Editing a nanobody against a YdhG-like protein

The target is a YdhG-like domain-containing protein from Alphaproteobacteria: MSDVQAYLDALPSVTRDSIDALRSIVKAAGPDLHESIKWNAPSFALDCEDRITLGVERKGGVRAVLHRGSKRVEDHFTFDDPDGLAKWPSPDRGVLIFADASAVNANRQSLKILFTRWLEATH

The starting nanobody and first reference, numbered sequentially along the chain: QVQLQESGGGLVQAGGSLRLSCAASGRNVFTYSIGWFRQAPGKEREFVATIIAFSPTTYYTDSVKGRFTISRDNAKNTVYLQMNSLKPDDTAVYYCAATDDYGEKITKPSDYDYWGQGTQVTVSS

Computed backbone of the complex, before any changes:
């Protein structure tokens, strides 16, 4: 059993369905991503650098965090989120929050586009 | 829930340096925005510096820019505040604080959910 499967098996079914919905979209956006458990959640790395990390919200729901890993990068990074799908506490960190799998799937195409563009911008 | 413990405070002469530590337990510091705040006698708790969850992005209050550096060591689950060129006006109790709510405002005490007990920094002239 993989570490990811063990993580999923430990979740309540509603939360598992929501995380699996997000995982499905991320995998479709980046087939070359490496998935592992980091920071107590599924995290997706491109070229050994984590770029999208999922999570469970303590107030209910699930999240996806778009980020450029833990290492400092000195640049003028910008990224456009024209549909406002995420909140952006900093220019290189976007946070998407969903109540359940239905909310995730209602945004599936927009999320696939956003994640694809994110992975291209942070390659 | 994350629990925070500050250390590294003390007495130092003006122009000196101190490094404060905020050791976390229960959860990984990378998944929280971690802020340093300070409170001088008779004053409100004020923002000093923050490092953003899932990001190397940092913010500083104007009076400490160029002198203080916030950093994060994920392996030690600890956030540091390196304080250089210390002035008597830096004398305060320093608190670290954490939030995993991903709002846009990160410079007010009300933006943070978890707090340490504080460590005293005293800068003598």
């Amino acid at each position: 059993m993989s570490d990811v499967q063990a993580y999923l098996d430990a979740l309540p079914s509603v939360t598992r369905d929501s995380i699996d919905a997000l995982r499905s979209i991320v995998k479709a956006a980046g087939p070359d991503l490496h998935e592992s458990i980091k920071w107590n959640a599924p995290s997706f790395a491109l070229d050994c650098e984590d770029r999208i990390t999922l999570g469970v919200e303590r107030k209910g729901g699930v999240r996806a965090v778009l980020h450029r890993g833990s290492k400092r990068v000195e640049d003028h990074f910008t990224f456009d989120d024209p549909d406002g799908l995420a909140k952006w506490p900093s220019p290189d960190r976007g946070v998407l929050i969903f109540a359940d799998a239905s909310a995730v799937n209602a945004n599936r195409q927009s999320l696939k586009i956003l994640f694809t563009r994110w992975l291209e911008a942070t390659h | 829930q994350v629990q925070l413990q500050e250390s590294g405070g003390g007495l130092v002469q003006a122009g000196g340096s101190l490094r404060l530590s905020c050791a976390a337990s229960g959860r990984n510091v990378f998944t929280y925005s971690i802020g340093w705040f300070r409170q001088a006698p008779g004053k409100e708790r004020e923002f000093v510096a923050t490092i953003i969850a899932f990001s190397p992005t940092t913010y500083y209050t104007d009076s400490v820019k160029g002198r203080f550096t916030i950093s994060r060591d994920n392996a030690k689950n600890t956030v540091y505040l390196q304080m250089n060129s210390l002035k008597p006006d830096d004398t305060a109790v320093y608190y670290c604080a954490a939030t995993d709510d991903y709002g846009e405002k990160i410079t007010k005490p009300s933006d943070y959910d978890y707090w340490g007990q504080g460590t005293q920094v005293t800068v003598s002239s």

All structures and binding outcomes here are predictions, with no experimental measurements behind them.

Problem: The binder's Phe30 lies against the target's Trp39, His67, Gly69 and Ser70, and its Tyr102 against target Arg63, Arg93 and Val95. Is F30T with Y102I predicted to strengthen binding, weaken it or change nothing?

Solution: Weaken it greatly. No reliable pose emerges. Removing both rings probably costs packing, but their effects cannot be separated.

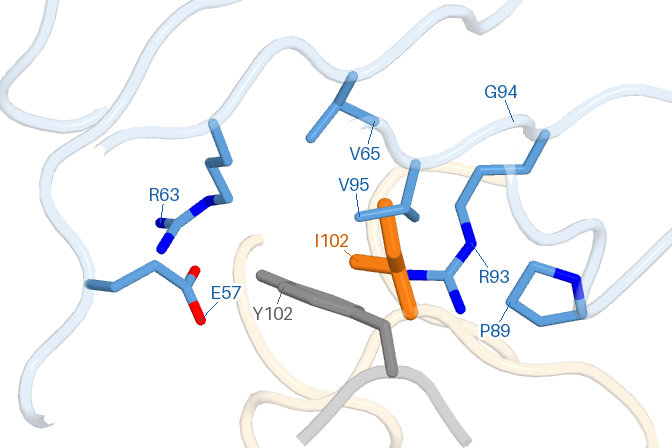
Y102I overlaid on the reference pose near Arg63, Arg93 and Val95, with the old side chain gray, the new one orange and target residues blue. Only one of the repeated predictions is pictured each time, with dashes for its possible hydrogen bonds; the text follows the consensus of the predictions, so the two can differ.

Problem: Binder Asp100 forms a salt bridge with target Arg58. What happens to predicted binding with D100G?

Solution: It decreases, and the pose becomes uncertain. Glycine has no charge to pair with the arginine.

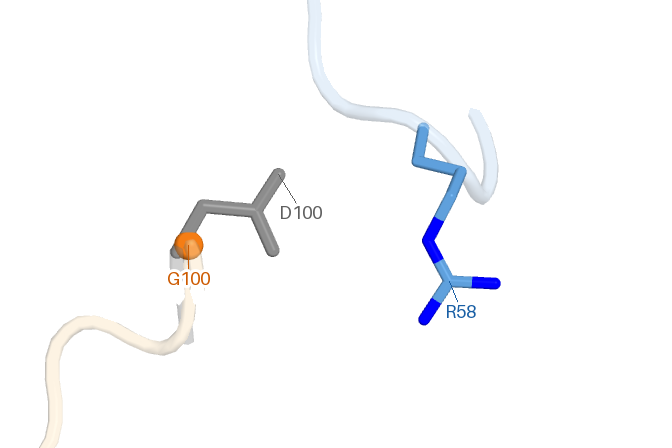
D100G beside target Arg58.

Problem: Binder Phe54 nestles among target Thr53, Val65, His67 and Arg93, while binder Gly103 grazes target Pro89. Is the F54K, G103Y variant a stronger or weaker predicted binder than the reference?

Solution: Much weaker, with no dependable pose. Lysine near Arg93 may be repelled, though the bulky tyrosine could also contribute.

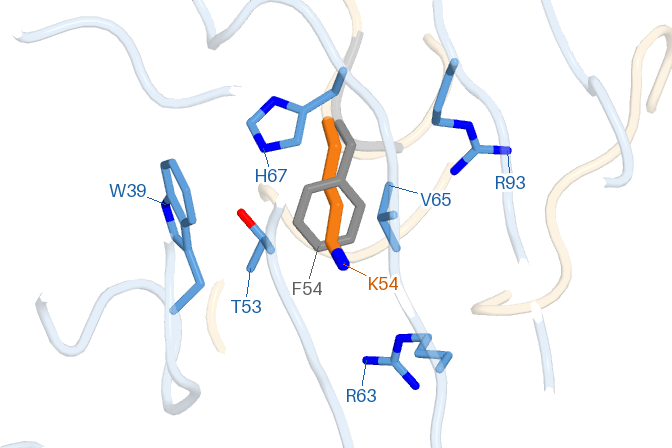
F54K overlaid on the reference pose near target Thr53, Val65, His67 and Arg93.

Problem: F54V alters that same binder ring alone. Where does its predicted binding fall: stronger, weaker or unchanged?

Solution: Far weaker, and the pose is unsettled. Valine is hydrophobic but short, which suggests this site needs the ring's reach and flat surface.

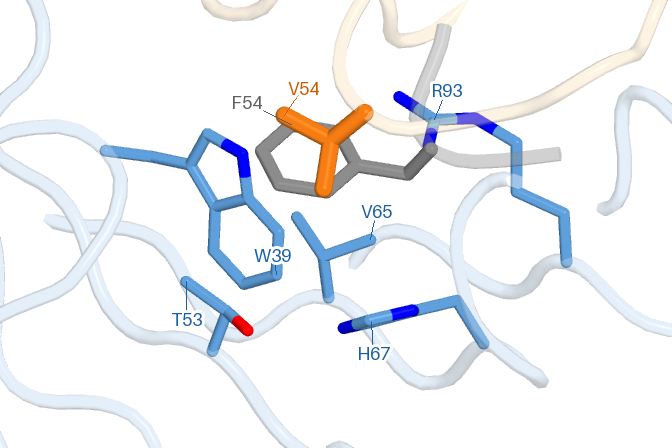
F54V among target Trp39, Thr53, Val65, His67 and Arg93.

Problem: F30G removes the binder side chain that rests on target Trp39 and His67. How does predicted binding respond?

Solution: It drops sharply, leaving no trustworthy pose. Lost aromatic packing is the likely cause, perhaps with added flexibility in CDR1.

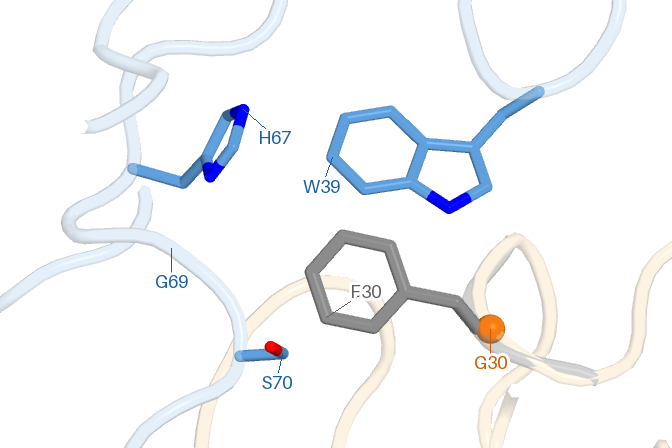
F30G overlaid on the reference pose near target Trp39, His67, Gly69 and Ser70.

Problem: F30Y adds a hydroxyl to that ring, and Y102R replaces the binder tyrosine beside target Arg63 and Arg93. Is this variant predicted to bind more or less strongly than the reference?

Solution: Far less strongly, and its placement is uncertain. An arginine facing arginines plausibly repels, but the hydroxyl could also be poorly accommodated.

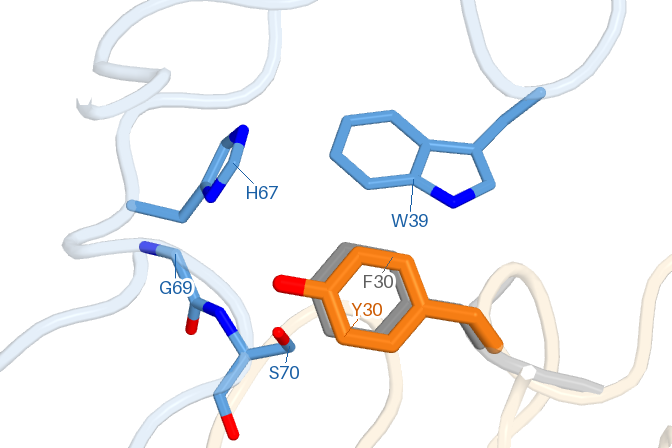
F30Y overlaid on the reference pose near target Trp39, His67, Gly69 and Ser70.

Problem: D100S puts a small polar residue in place of the binder's partner for target Arg58. Does the prediction class it as stronger, weaker or unchanged?

Solution: Much weaker, without a reliable pose. Both serine and glycine lack the negative charge, which points to the salt bridge as important.

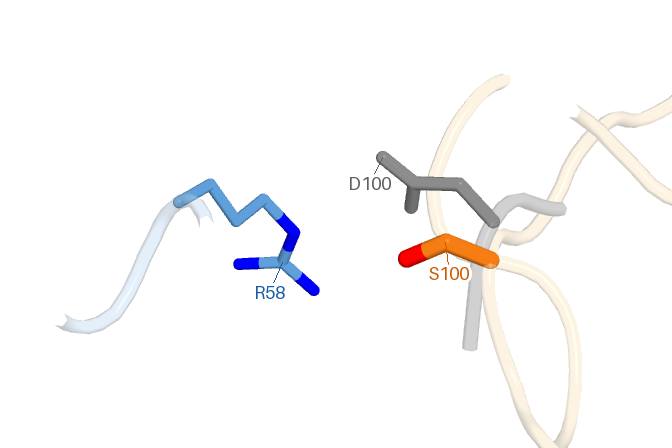
D100S beside target Arg58.

Problem: Binder Ile52 leans on target Arg93, and binder Glu104 has no steady partner. What do I52L and E104T together do to predicted binding?

Solution: It increases, and this variant becomes the reference. Leu52 still meets Arg93, and Thr104 rests on target Pro89. Binder Pro56 gains contact with Ser70 and a backbone hydrogen bond to Arg72, while binder Tyr114 hydrogen-bonds to Arg58. The loops may sit better, though neither edit can be credited alone.

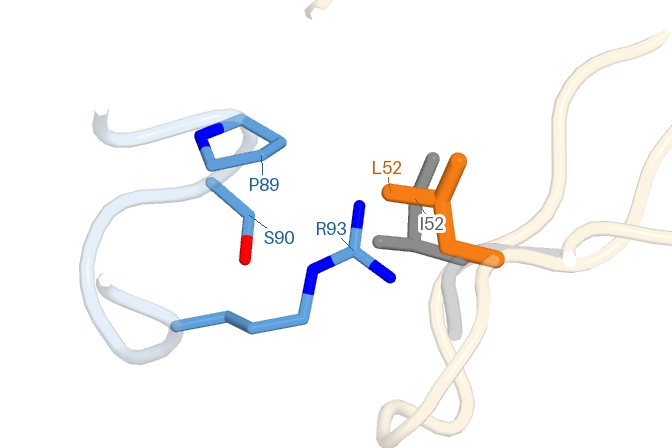
I52L near target Pro89, Ser90 and Arg93.

Problem: Binder Leu52 touches target Arg93, and binder Ser55 now only brushes Gly69, Ser90 and Arg93. Is the L52Q, S55L variant a stronger or weaker predicted binder?

Solution: Much weaker, with no dependable pose. Leucine may crowd this part of CDR2, or glutamine may pack poorly.

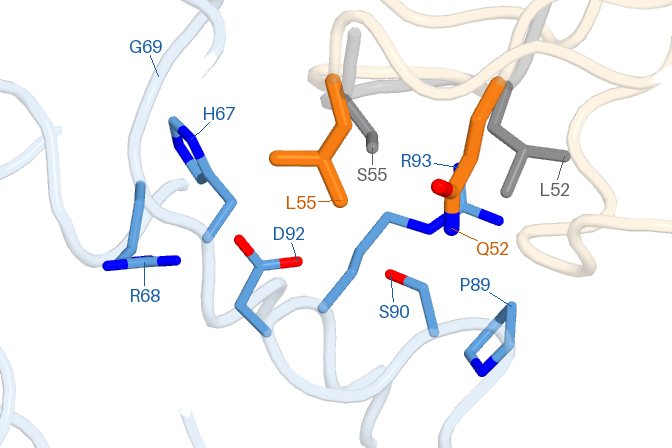
S55L and L52Q overlaid on the reference pose near target Gly69, Ser90, Asp92 and Arg93.

Problem: The backbone of binder Ala53 hydrogen-bonds to target Arg93, and binder Tyr102 contacts Arg63 and Val95. Does A53Y with Y102I count as stronger, weaker or unchanged in predicted binding?

Solution: Weaker. Tyr53 keeps the backbone bond and reaches Val95, while Ile102 leaves Arg63 and touches target Lys87, Val95 and Ile97. That shift may be costly, but either edit could be responsible.

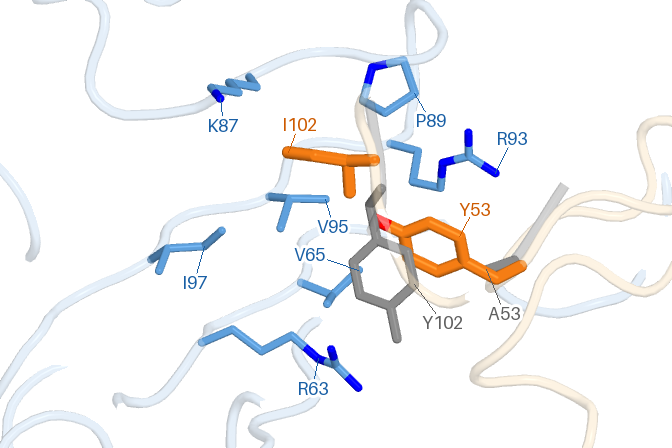
Y102I and A53Y near target Arg63, Lys87, Arg93, Val95 and Ile97.

Problem: Binder Ser33 makes only slight contact with target Arg93. What happens to predicted binding with S33D?

Solution: It increases, and the edit joins the reference. Asp33 forms a salt bridge with Arg93, the likely source of the gain. Binder Phe54 also reaches Trp39, and binder Ser55 hydrogen-bonds to Ser90 and Asp92. In exchange, Leu52 leaves Arg93, and Pro56 leaves target Ser70 and Lys71.

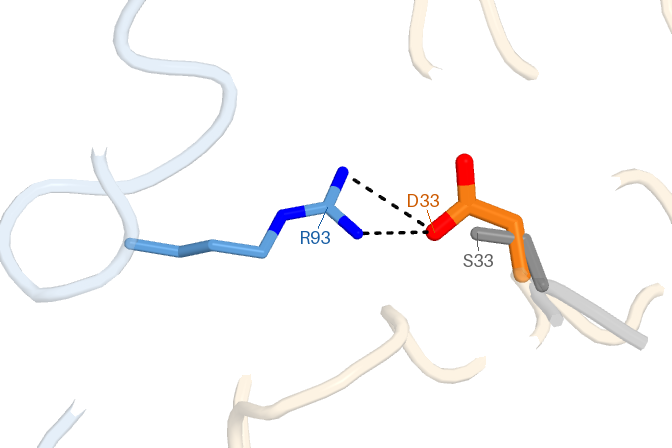
S33D beside target Arg93.

Problem: Binder Gly103 just skims target Pro89. Is the G103T variant predicted to be stronger or weaker than the reference?

Solution: Neither, it is about on par and is not kept. Threonine finds no steady partner, so it probably adds little.

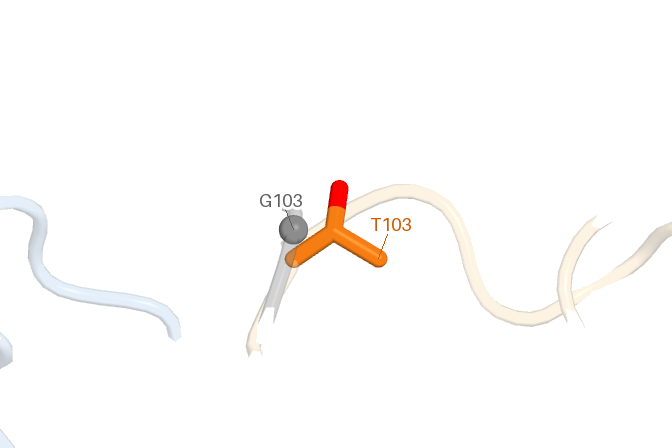
G103T, with no target residue close enough to draw.

Problem: Binder Tyr114 now touches target Arg58 only lightly. Is Y114W expected to give stronger, weaker or unchanged binding?

Solution: Essentially unchanged, so the reference stays. Tryptophan lies against Arg58, but this extra contact apparently offers no net gain.

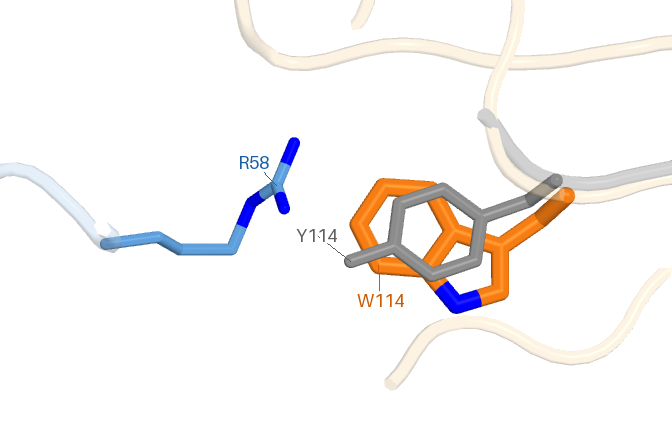
Y114W beside target Arg58.

Problem: Binder Tyr102 now sits against target Arg63, Val65 and Val95. What does Y102L do to predicted binding?

Solution: It increases, giving a new reference. Leu102 keeps Arg63 and Val95, and its backbone hydrogen-bonds to Arg93. Binder Asp100 gains a backbone hydrogen bond to Arg63, and binder Thr57 a hydrogen bond to Ser90. A smaller hydrophobic side chain may let CDR3 settle closer. Isoleucine, branched nearer the backbone, appeared only alongside other edits, so it offers no clean comparison.

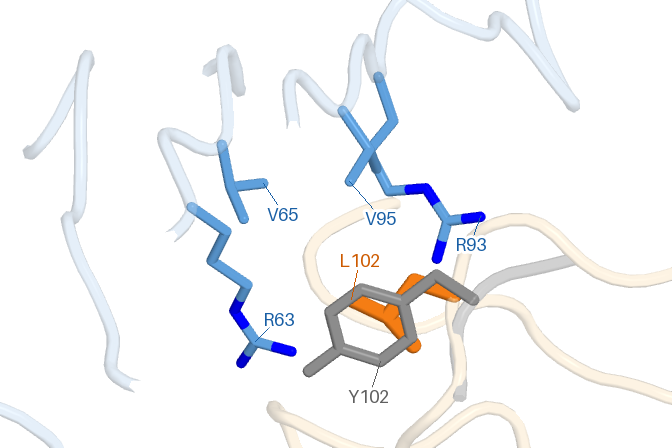
Y102L among target Arg63, Val65, Arg93 and Val95.

Problem: Binder Thr57 rests against target Ser90 and hydrogen-bonds to it. Is the T57N variant a stronger or weaker predicted binder?

Solution: Weaker. Asn57 hydrogen-bonds to Ser90 and Asp92, but binder Ser55 loses its bonds to those same residues. Binder Pro56 trades Val73 for Ser70, Lys71 and a backbone bond to Arg72. Asparagine seems to take over its neighbor's partners while giving up threonine's packing.

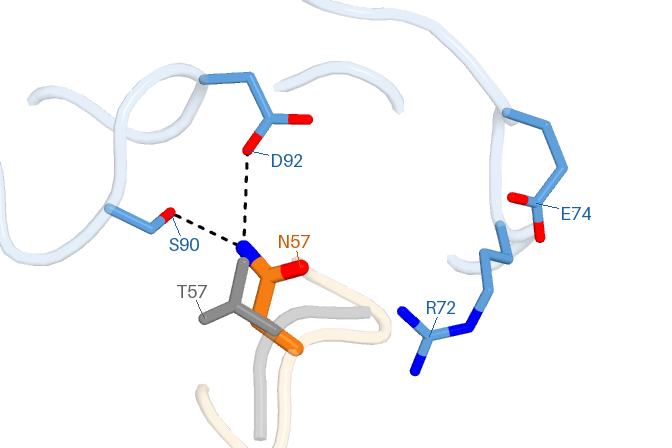
T57N near target Arg72, Glu74, Ser90 and Asp92.

Problem: Binder Leu102 contacts target Arg63 and Val95, with a backbone bond to Arg93. Where does L102F fall in predicted binding: stronger, weaker or unchanged?

Solution: Weaker. Phenylalanine touches all these residues but loses the backbone bond, and binder Asp100 loses packing against Arg58. A new hydrogen bond from binder Asn74 to the backbone of Ser70 does not compensate. As with tyrosine, the ring may hold the loop slightly away.

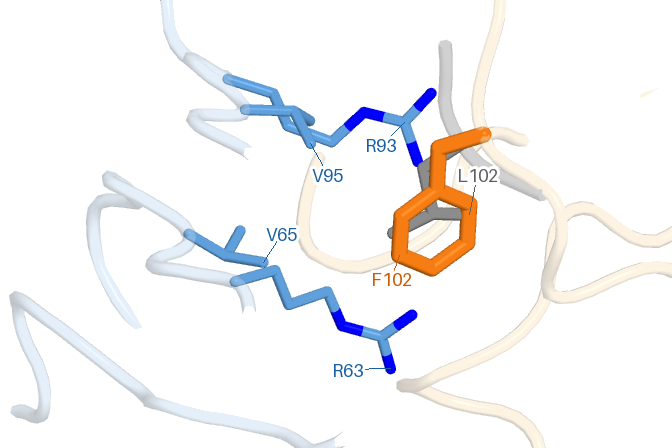
L102F among target Arg63, Val65, Arg93 and Val95.

Problem: Binder Arg27 grazes target Asn40, and binder Thr31 lies against Trp39. What happens to predicted binding with R27Y and T31W?

Solution: It falls steeply. Tyr27 has no steady partner, while Trp31 touches Trp39 and Arg63 and hydrogen-bonds to the Trp39 backbone. These contacts do not explain the loss, and neither edit is tested alone.

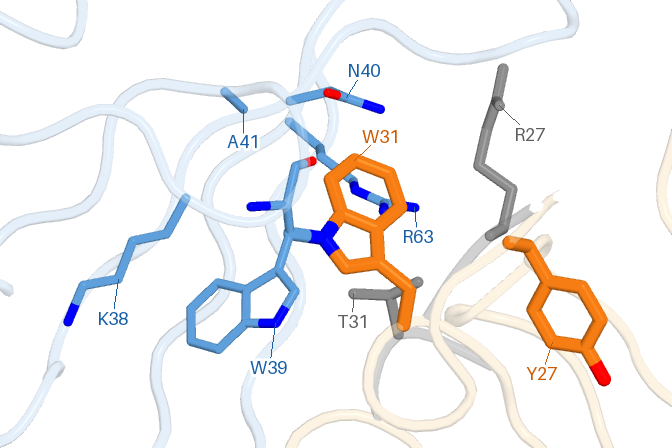
T31W and R27Y near target Trp39, Asn40 and Arg63.

The best design carries S33D, I52L, Y102L and E104T, and is predicted to bind far better than the start, with a confidently modelled interface: QVQLQESGGGLVQAGGSLRLSCAASGRNVFTYDIGWFRQAPGKEREFVATILAFSPTTYYTDSVKGRFTISRDNAKNTVYLQMNSLKPDDTAVYYCAATDDLGTKITKPSDYDYWGQGTQVTVSS

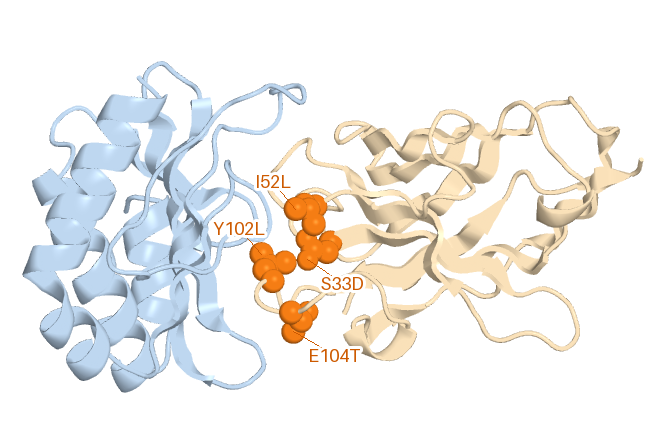
The final complex, with the target pale blue, the binder pale orange and side chains that differ from the start as orange spheres.

The predictions favor a binder that meets this target's basic residues with acids: Asp33 for Arg93, Asp100 and Asp113 for Arg58, and Asp101 for Lys59, although only positions 33 and 100 are tested. They also favor Phe30 and Phe54 against the target surface around Trp39 and His67, and leucine over an aromatic ring at position 102, against Arg63 and Val95. In CDR2, small polar Ser55 and Thr57 suit target Ser90 and Asp92, while Leu52 is supported only in combination with Thr104.

The changes to avoid, on these predictions, are shrinking either phenylalanine, neutralizing Asp100 and probably placing positive charge near the target's arginines. Added bulk at positions 103 and 114 brings no clear benefit, and a new contact can be outweighed by what neighboring residues lose.